The starting design is a 75-residue minibinder set against a putative conserved secreted protein from an unclassified Synechococcus, or possibly one domain of it. All structures and changes in binding here come from computation, not measurement.

Target: MLALLASALVSLGEQDAWTNCLYNNKSIACRRQFLCTEAPCGVFKLEWIDGLSDVFTLQRPGVAKNVGFYSDSRGGEWMLRGYAGSFALKNLQNHNTIIFAMTLSQCRTSGLSDLCE

Starting binder: QEVFIMLEREDEDEDEDEALYHVTVMVASPGGVTTREFNIRVKKKNIKKFKELAMILRETAPAEQIEEELEKRLQ

Structure prediction before any mutation:
């Protein structure tokens, strides 16, 4: 039944541990999973502790080096901005904001390594 | 529990050797989220060092000490 999961996971990166994140300034656990093995990785999943998830796909870089523009799986447009290991995703239509962080080591080895500064 | 640091450059188009940053430190804990904000002037040659220090301090310092530590280590 799940023999094909290994095939479906061939291009998946490592999944981060659960950590505290912010959704509209409210604390909720989330974790990241980069969905490609190449660096830089333009596709990542955010899972929430309540079982919901979103996949964010890089559409274009920003003018500033610490900025990228992503789409979610429902057509939402988001700006991702990096701040010294903290990251803010802001929805450009409804202004919902997701904040997450990585340690220095996690960030430098992640699919967002070019946004660590 | 979890500390986030946001760095926003606030100075407008000026011809100086320093940049002005607004720093926001957010702490997520079981009781909620607390926020501390401050401004810091950073010599342009030190901007990379400043960002690296912020990343390190986010992991290693008490949130209430981050402003003092940044000022101390950059000067």

The binder's first strand lies along the target's sheet, with Glu2, Phe4, Ile5 and Met6 making contact. Its second and third strands reach the target's Leu22, and its first helix meets the loop residues around the target's Met102. Each step is compared with the baseline, the best design so far. Mutations are always in the binder.

## Step 1: position 7

Q: Is p.Leu7Trp predicted to bind more tightly or more loosely than the baseline?

A: More tightly, and it becomes the baseline. In the loop after the first strand, leucine only grazes the target's Tyr83, whereas tryptophan rests against it. The broad aromatic face probably outweighs the loss of binder Glu8's hydrogen bond to that tyrosine.

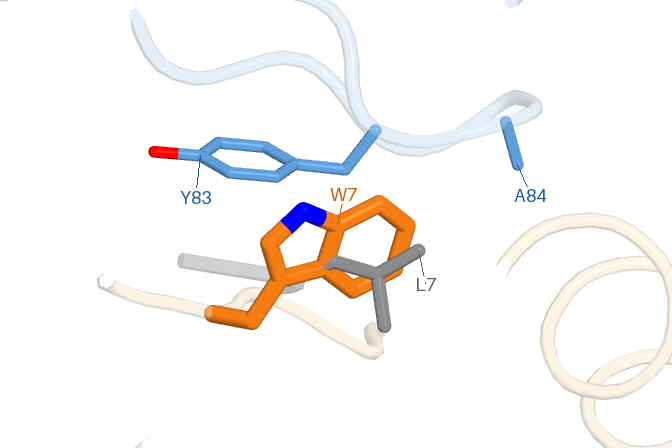
The p.Leu7Trp mutation near target Tyr83 and Ala84, with the old side chain gray, the new one orange and target residues blue. The close-ups each come from a single predicted structure, whose polar contacts are dashed; a bond that most other predictions lack is treated as absent in the text.

## Step 2: position 5

Q: Would p.Ile5Leu lose its grip on the target?

A: No, the predicted grip stays about the same, and the baseline stands. Both residues hydrogen-bond to the target's Ser86 through the first strand's backbone. Binder Arg58 gains a bond to Ser86, without evident benefit.

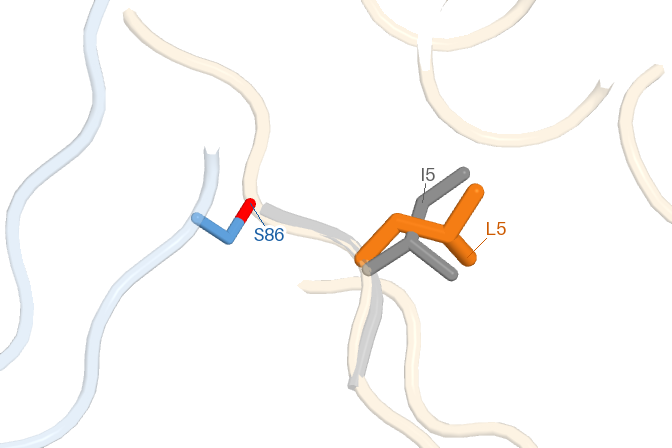
The p.Ile5Leu mutation beside target Ser86.

## Step 3: position 4

Q: Suppose we introduce p.Phe4Asp. What happens to binding?

A: It is predicted to weaken greatly, with no reliable bound structure. Phenylalanine lies against the target's Leu22, Ile99, Phe100 and Ala101. A short, charged side chain probably suits this oily patch poorly.

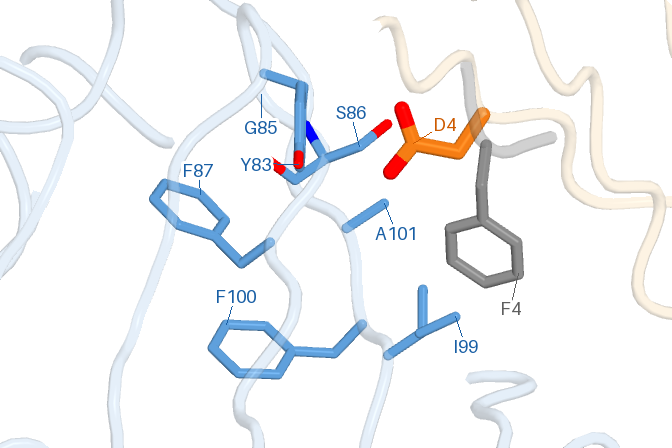
The p.Phe4Asp variant laid onto the earlier pose, near target Ile99, Phe100 and Ala101.

## Step 4: position 58

Q: Does p.Arg58Lys come out tighter or looser?

A: Looser, by prediction. Both residues reach from the helix to hydrogen-bond with the backbone of the target's Met102, so the contacts leave the drop unexplained. Arginine's flat, branched tip may fit better.

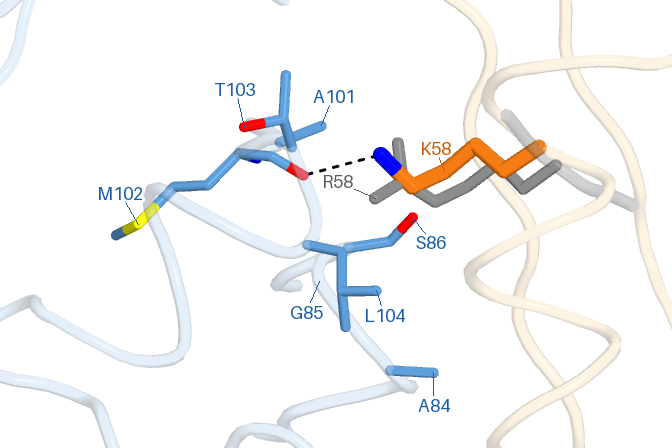
The p.Arg58Lys mutation near target Ser86, Met102 and Thr103.

## Step 5: position 6

Q: If p.Met6Tyr were made, would its hold loosen?

A: Yes, greatly in the prediction, and its placement becomes uncertain. Methionine nestles against the target's Tyr83 and Ile99, where a rigid ring may be too bulky.

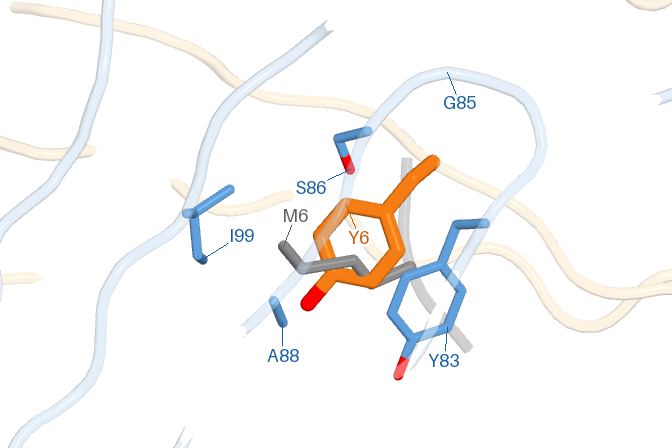
The p.Met6Tyr mutation near target Tyr83 and Ile99.

## Step 6: position 6

Q: What would p.Met6Lys do to binding?

A: It is expected to weaken sharply, with no dependable pose. Lysine is flexible like methionine, but bringing its charge against the target's Tyr83 and Ile99 is probably costly.

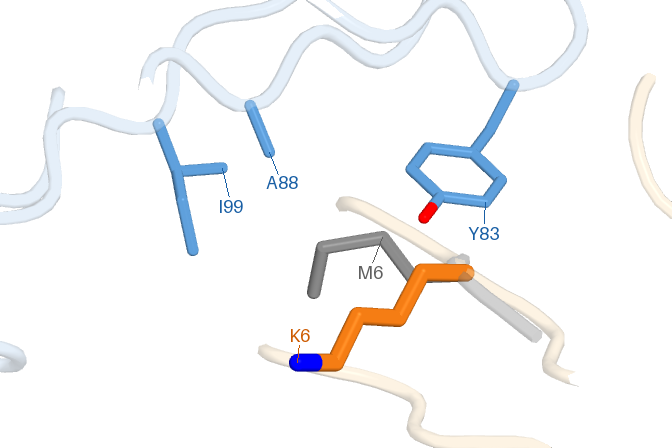
The p.Met6Lys variant laid onto the earlier pose, near target Tyr83, Ala88 and Ile99.

## Step 7: position 28

Q: Should p.Ala28Glu bind more tightly or more loosely?

A: Much more loosely, the prediction says. This second-strand alanine touches the target's Leu22. Glutamate keeps that contact and adds packing and hydrogen bonds with the target's Asn20 and Ser27. However, binder Glu2, Ser29 and Val33 lose their contacts with target Thr19, Ser27 and Lys26, respectively. The longer side chain seems to gain contacts by displacing its neighbors.

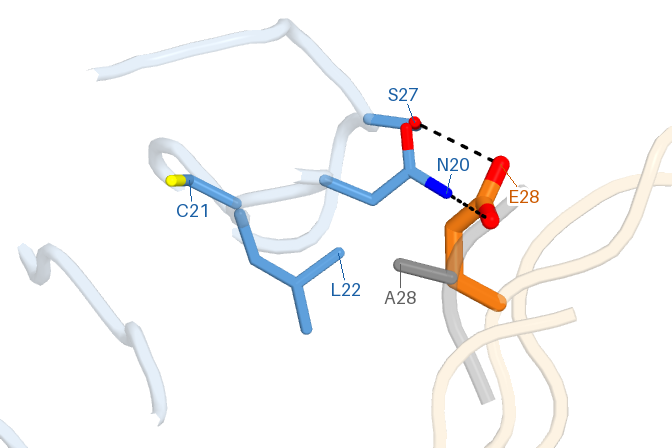
The p.Ala28Glu mutation near target Asn20, Leu22 and Ser27.

## Step 8: position 51

Q: Would p.Lys51Phe cost the binder its grip?

A: Yes, the predicted loss is large, and no trustworthy complex emerges. This helix lysine merely brushes the target's Ala84, so the contacts offer little explanation.

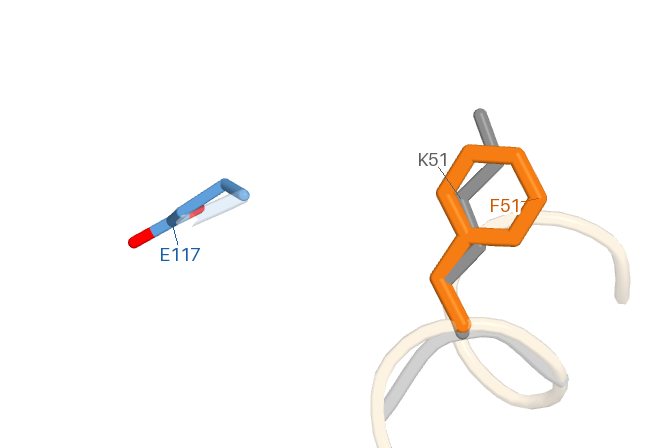
The p.Lys51Phe variant laid onto the earlier pose, near target Glu117.

## Step 9: position 59

Q: Suppose p.Glu59Asp goes in. How does binding respond?

A: It is predicted to fall steeply, leaving the pose in doubt. From the helix, glutamate touches the target's Thr103 and hydrogen-bonds to the backbone of Leu104. Aspartate keeps the charge but is one carbon shorter and may lack the reach.

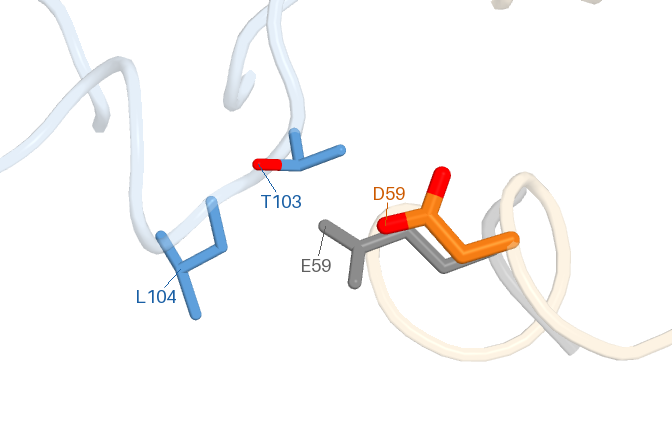
The p.Glu59Asp mutation near target Thr103 and Leu104.

## Step 10: position 8

Q: Is p.Glu8Pro a tighter or a looser binder?

A: Tighter, as modelled, and it joins Trp7 in the baseline. Glutamate's original salt bridge with the target's Arg81 is by now only a faint touch, and proline just skims the target's Tyr83. Neither explains the gain, though proline may stiffen the loop beside Trp7.

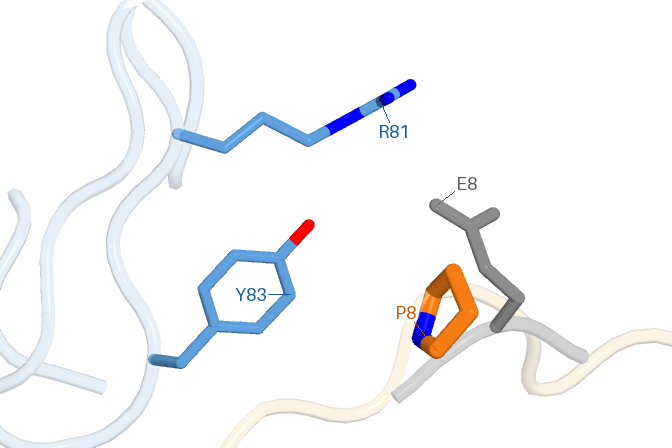
The p.Glu8Pro mutation near target Arg81 and Tyr83.

## Step 11: position 6

Q: Would the hold slacken with p.Met6Leu?

A: No, it is predicted to tighten, and Leu6 is carried forward. Leucine keeps methionine's contacts with the target's Tyr83 and Ile99. Binder Ala28 gains contact with target Asn20, while Trp7 loses its contact with target Ala84. Leucine may fill the same space with less flexibility to surrender.

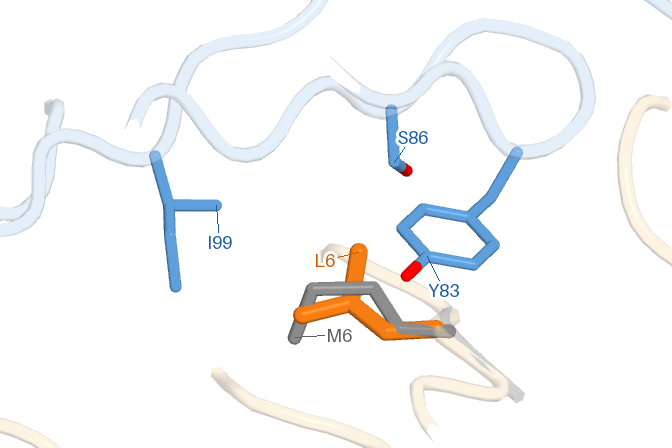
The p.Met6Leu mutation near target Tyr83, Ser86 and Ile99.

## Step 12: position 59

Q: What happens if p.Glu59Asp is introduced now, alongside Pro8 and Leu6?

A: Predicted binding again weakens greatly. Glutamate now only grazes the target's Met102 and Thr103, and aspartate makes no lasting contact. Binder Trp7 regains target Ala84, Arg58 bonds to the backbone of target Gly85, and Ala28 loses target Asn20. The binder may be shifting, but such light contacts at position 59 hardly explain the size of the loss.

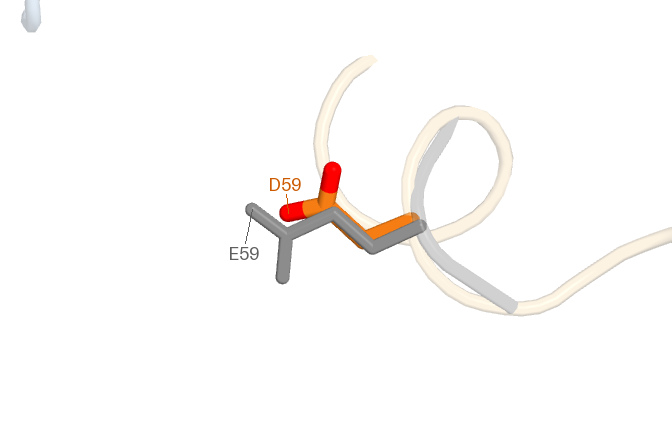
The p.Glu59Asp mutation with the old binder laid onto the new pose and no target residue close enough to draw.

## Step 13: position 55

Q: Does p.Met55Glu bind more firmly or less firmly than the baseline?

A: Far less firmly by prediction, with no convincing docked structure. This helix methionine leans on the target's Ala84 and Leu104, nonpolar side chains that offer a charge little in return for shedding water.

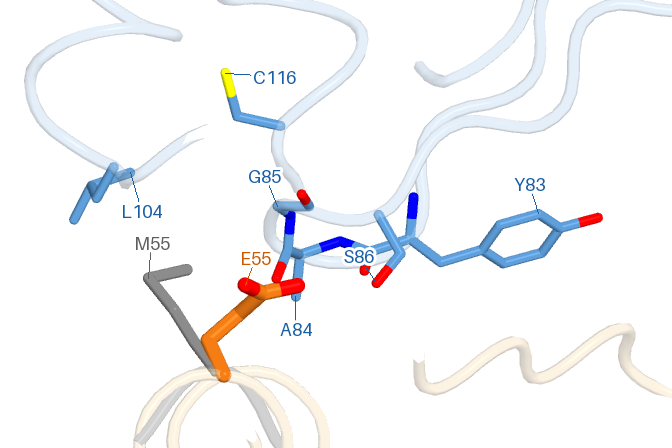
The p.Met55Glu variant laid onto the earlier pose, near target Ala84, Leu104 and Cys116.

## Step 14: position 2

Q: If p.Glu2Ile were made, would it lose grip?

A: Yes, the computed grip loosens greatly and the pose is unreliable. Glutamate hydrogen-bonds to the target's Thr19 and lies against Asn20 and Ala101. Isoleucine's side chain cannot hydrogen-bond, which may leave this end of the strand unanchored.

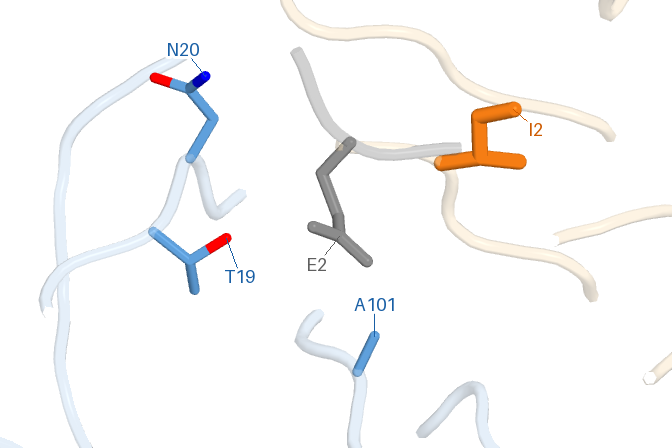
The p.Glu2Ile variant laid onto the earlier pose, near target Thr19, Asn20 and Ala101.

## Step 15: position 5

Q: Suppose we make p.Ile5Val. What becomes of binding?

A: It is predicted to drop sharply, and the placement is doubtful. Isoleucine's bond to the target's Ser86 uses the backbone, which valine shares, so the contacts do not explain this. Since leucine is tolerated earlier, side-chain size may matter, perhaps for the binder's own packing.

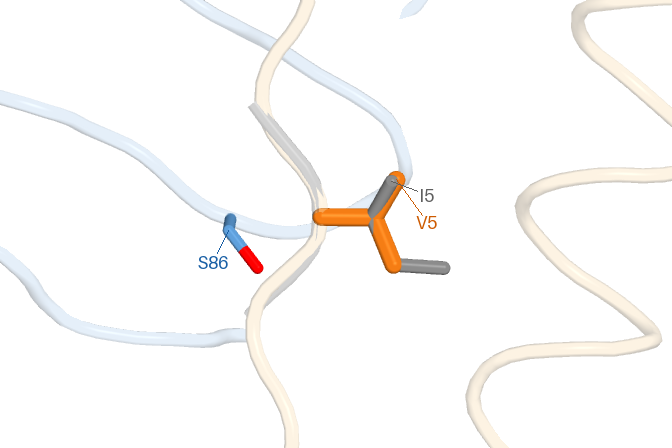
The p.Ile5Val mutation beside target Ser86.

## Step 16: position 6

Q: Is p.Leu6Val expected to bind more tightly or more loosely?

A: More loosely. Valine keeps the target's Tyr83 but loses Ile99. Binder Pro8 gains a backbone hydrogen bond with target Arg81, and Ala28 loses target Asn20. Valine appears too short to span the site as methionine and leucine do.

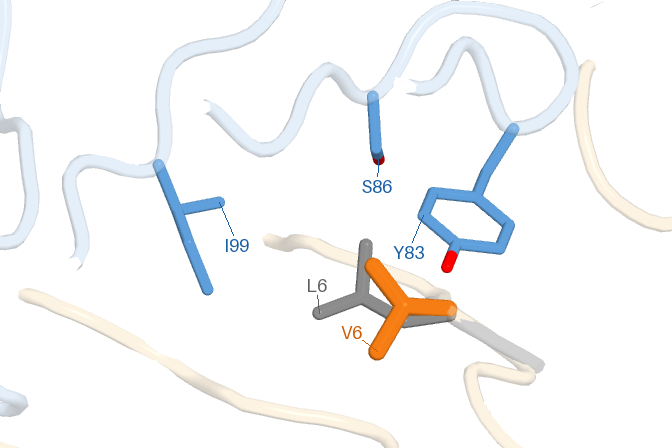
The p.Leu6Val mutation near target Tyr83, Ser86 and Ile99.

## Step 17: position 7

Q: Would the reversal p.Trp7Leu loosen the grip?

A: Yes, by a large predicted margin. Leucine does rest on the target's Tyr83 this time, but binder Ala28 loses target Asn20. Together with step 1, this suggests that the breadth of tryptophan's ring matters beyond simply making contact.

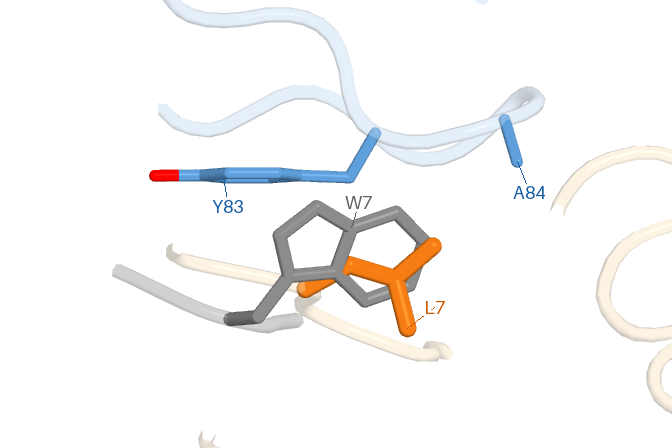
The p.Trp7Leu mutation near target Tyr83 and Ala84.

## Step 18: position 4

Q: What would p.Phe4Val do to binding?

A: It would weaken greatly, by prediction, with no credible pose. Phenylalanine spans the target's Leu22, Ser86, Ile99, Phe100 and Ala101. Valine is nonpolar but much smaller, so with the aspartate result it suggests that this site needs bulk.

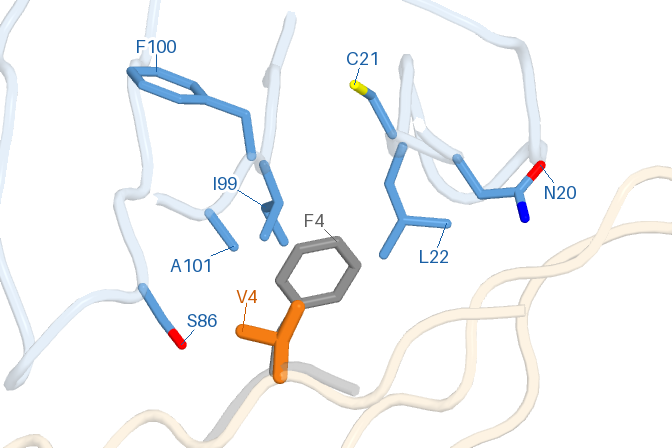
The p.Phe4Val variant laid onto the earlier pose, near target Leu22, Ile99, Phe100 and Ala101.

## The resulting design

The best design carries p.Met6Leu+p.Leu7Trp+p.Glu8Pro. It is predicted to bind far better than the start, and its interface is modelled with confidence.

Final binder: QEVFILWPREDEDEDEDEALYHVTVMVASPGGVTTREFNIRVKKKNIKKFKELAMILRETAPAEQIEEELEKRLQ

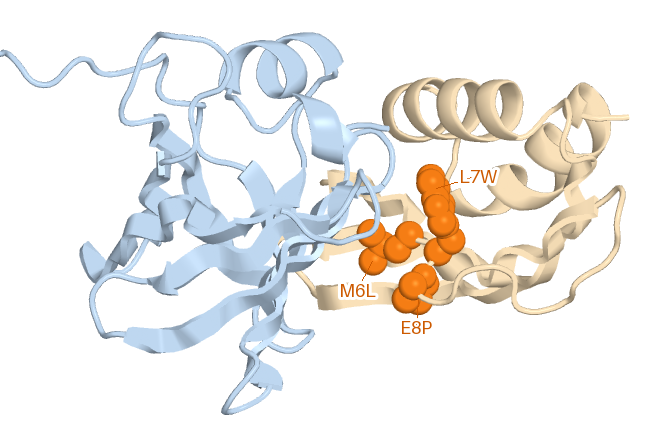
The whole final complex, with the target pale blue, the binder pale orange and side chains that differ from the start as orange spheres.

## What this target wants

The predictions favor a nonpolar center on and just after the binder's first strand. That means a large ring at position 4 against the target's Leu22 and Ile99 through Ala101, leucine at 6 spanning Tyr83 and Ile99, and tryptophan at 7 against Tyr83, followed by proline. Isoleucine or leucine at 5 supports the backbone bond to the target's Ser86.

Around this center, they favor binder Glu2 for hydrogen bonding to target Thr19, and a small Ala28 joining Met26 and Val33 on target Leu22. On the helix, they favor Met55 against target Ala84 and Leu104, and Arg58 reaching the backbone of target Met102. Binder Lys51 and Glu59 are best kept, although contacts do not fully explain why.

The predictions disfavor charge at binder positions 4, 6, 28 and 55, tyrosine at 6, and shorter side chains at 4 through 7 or at 59.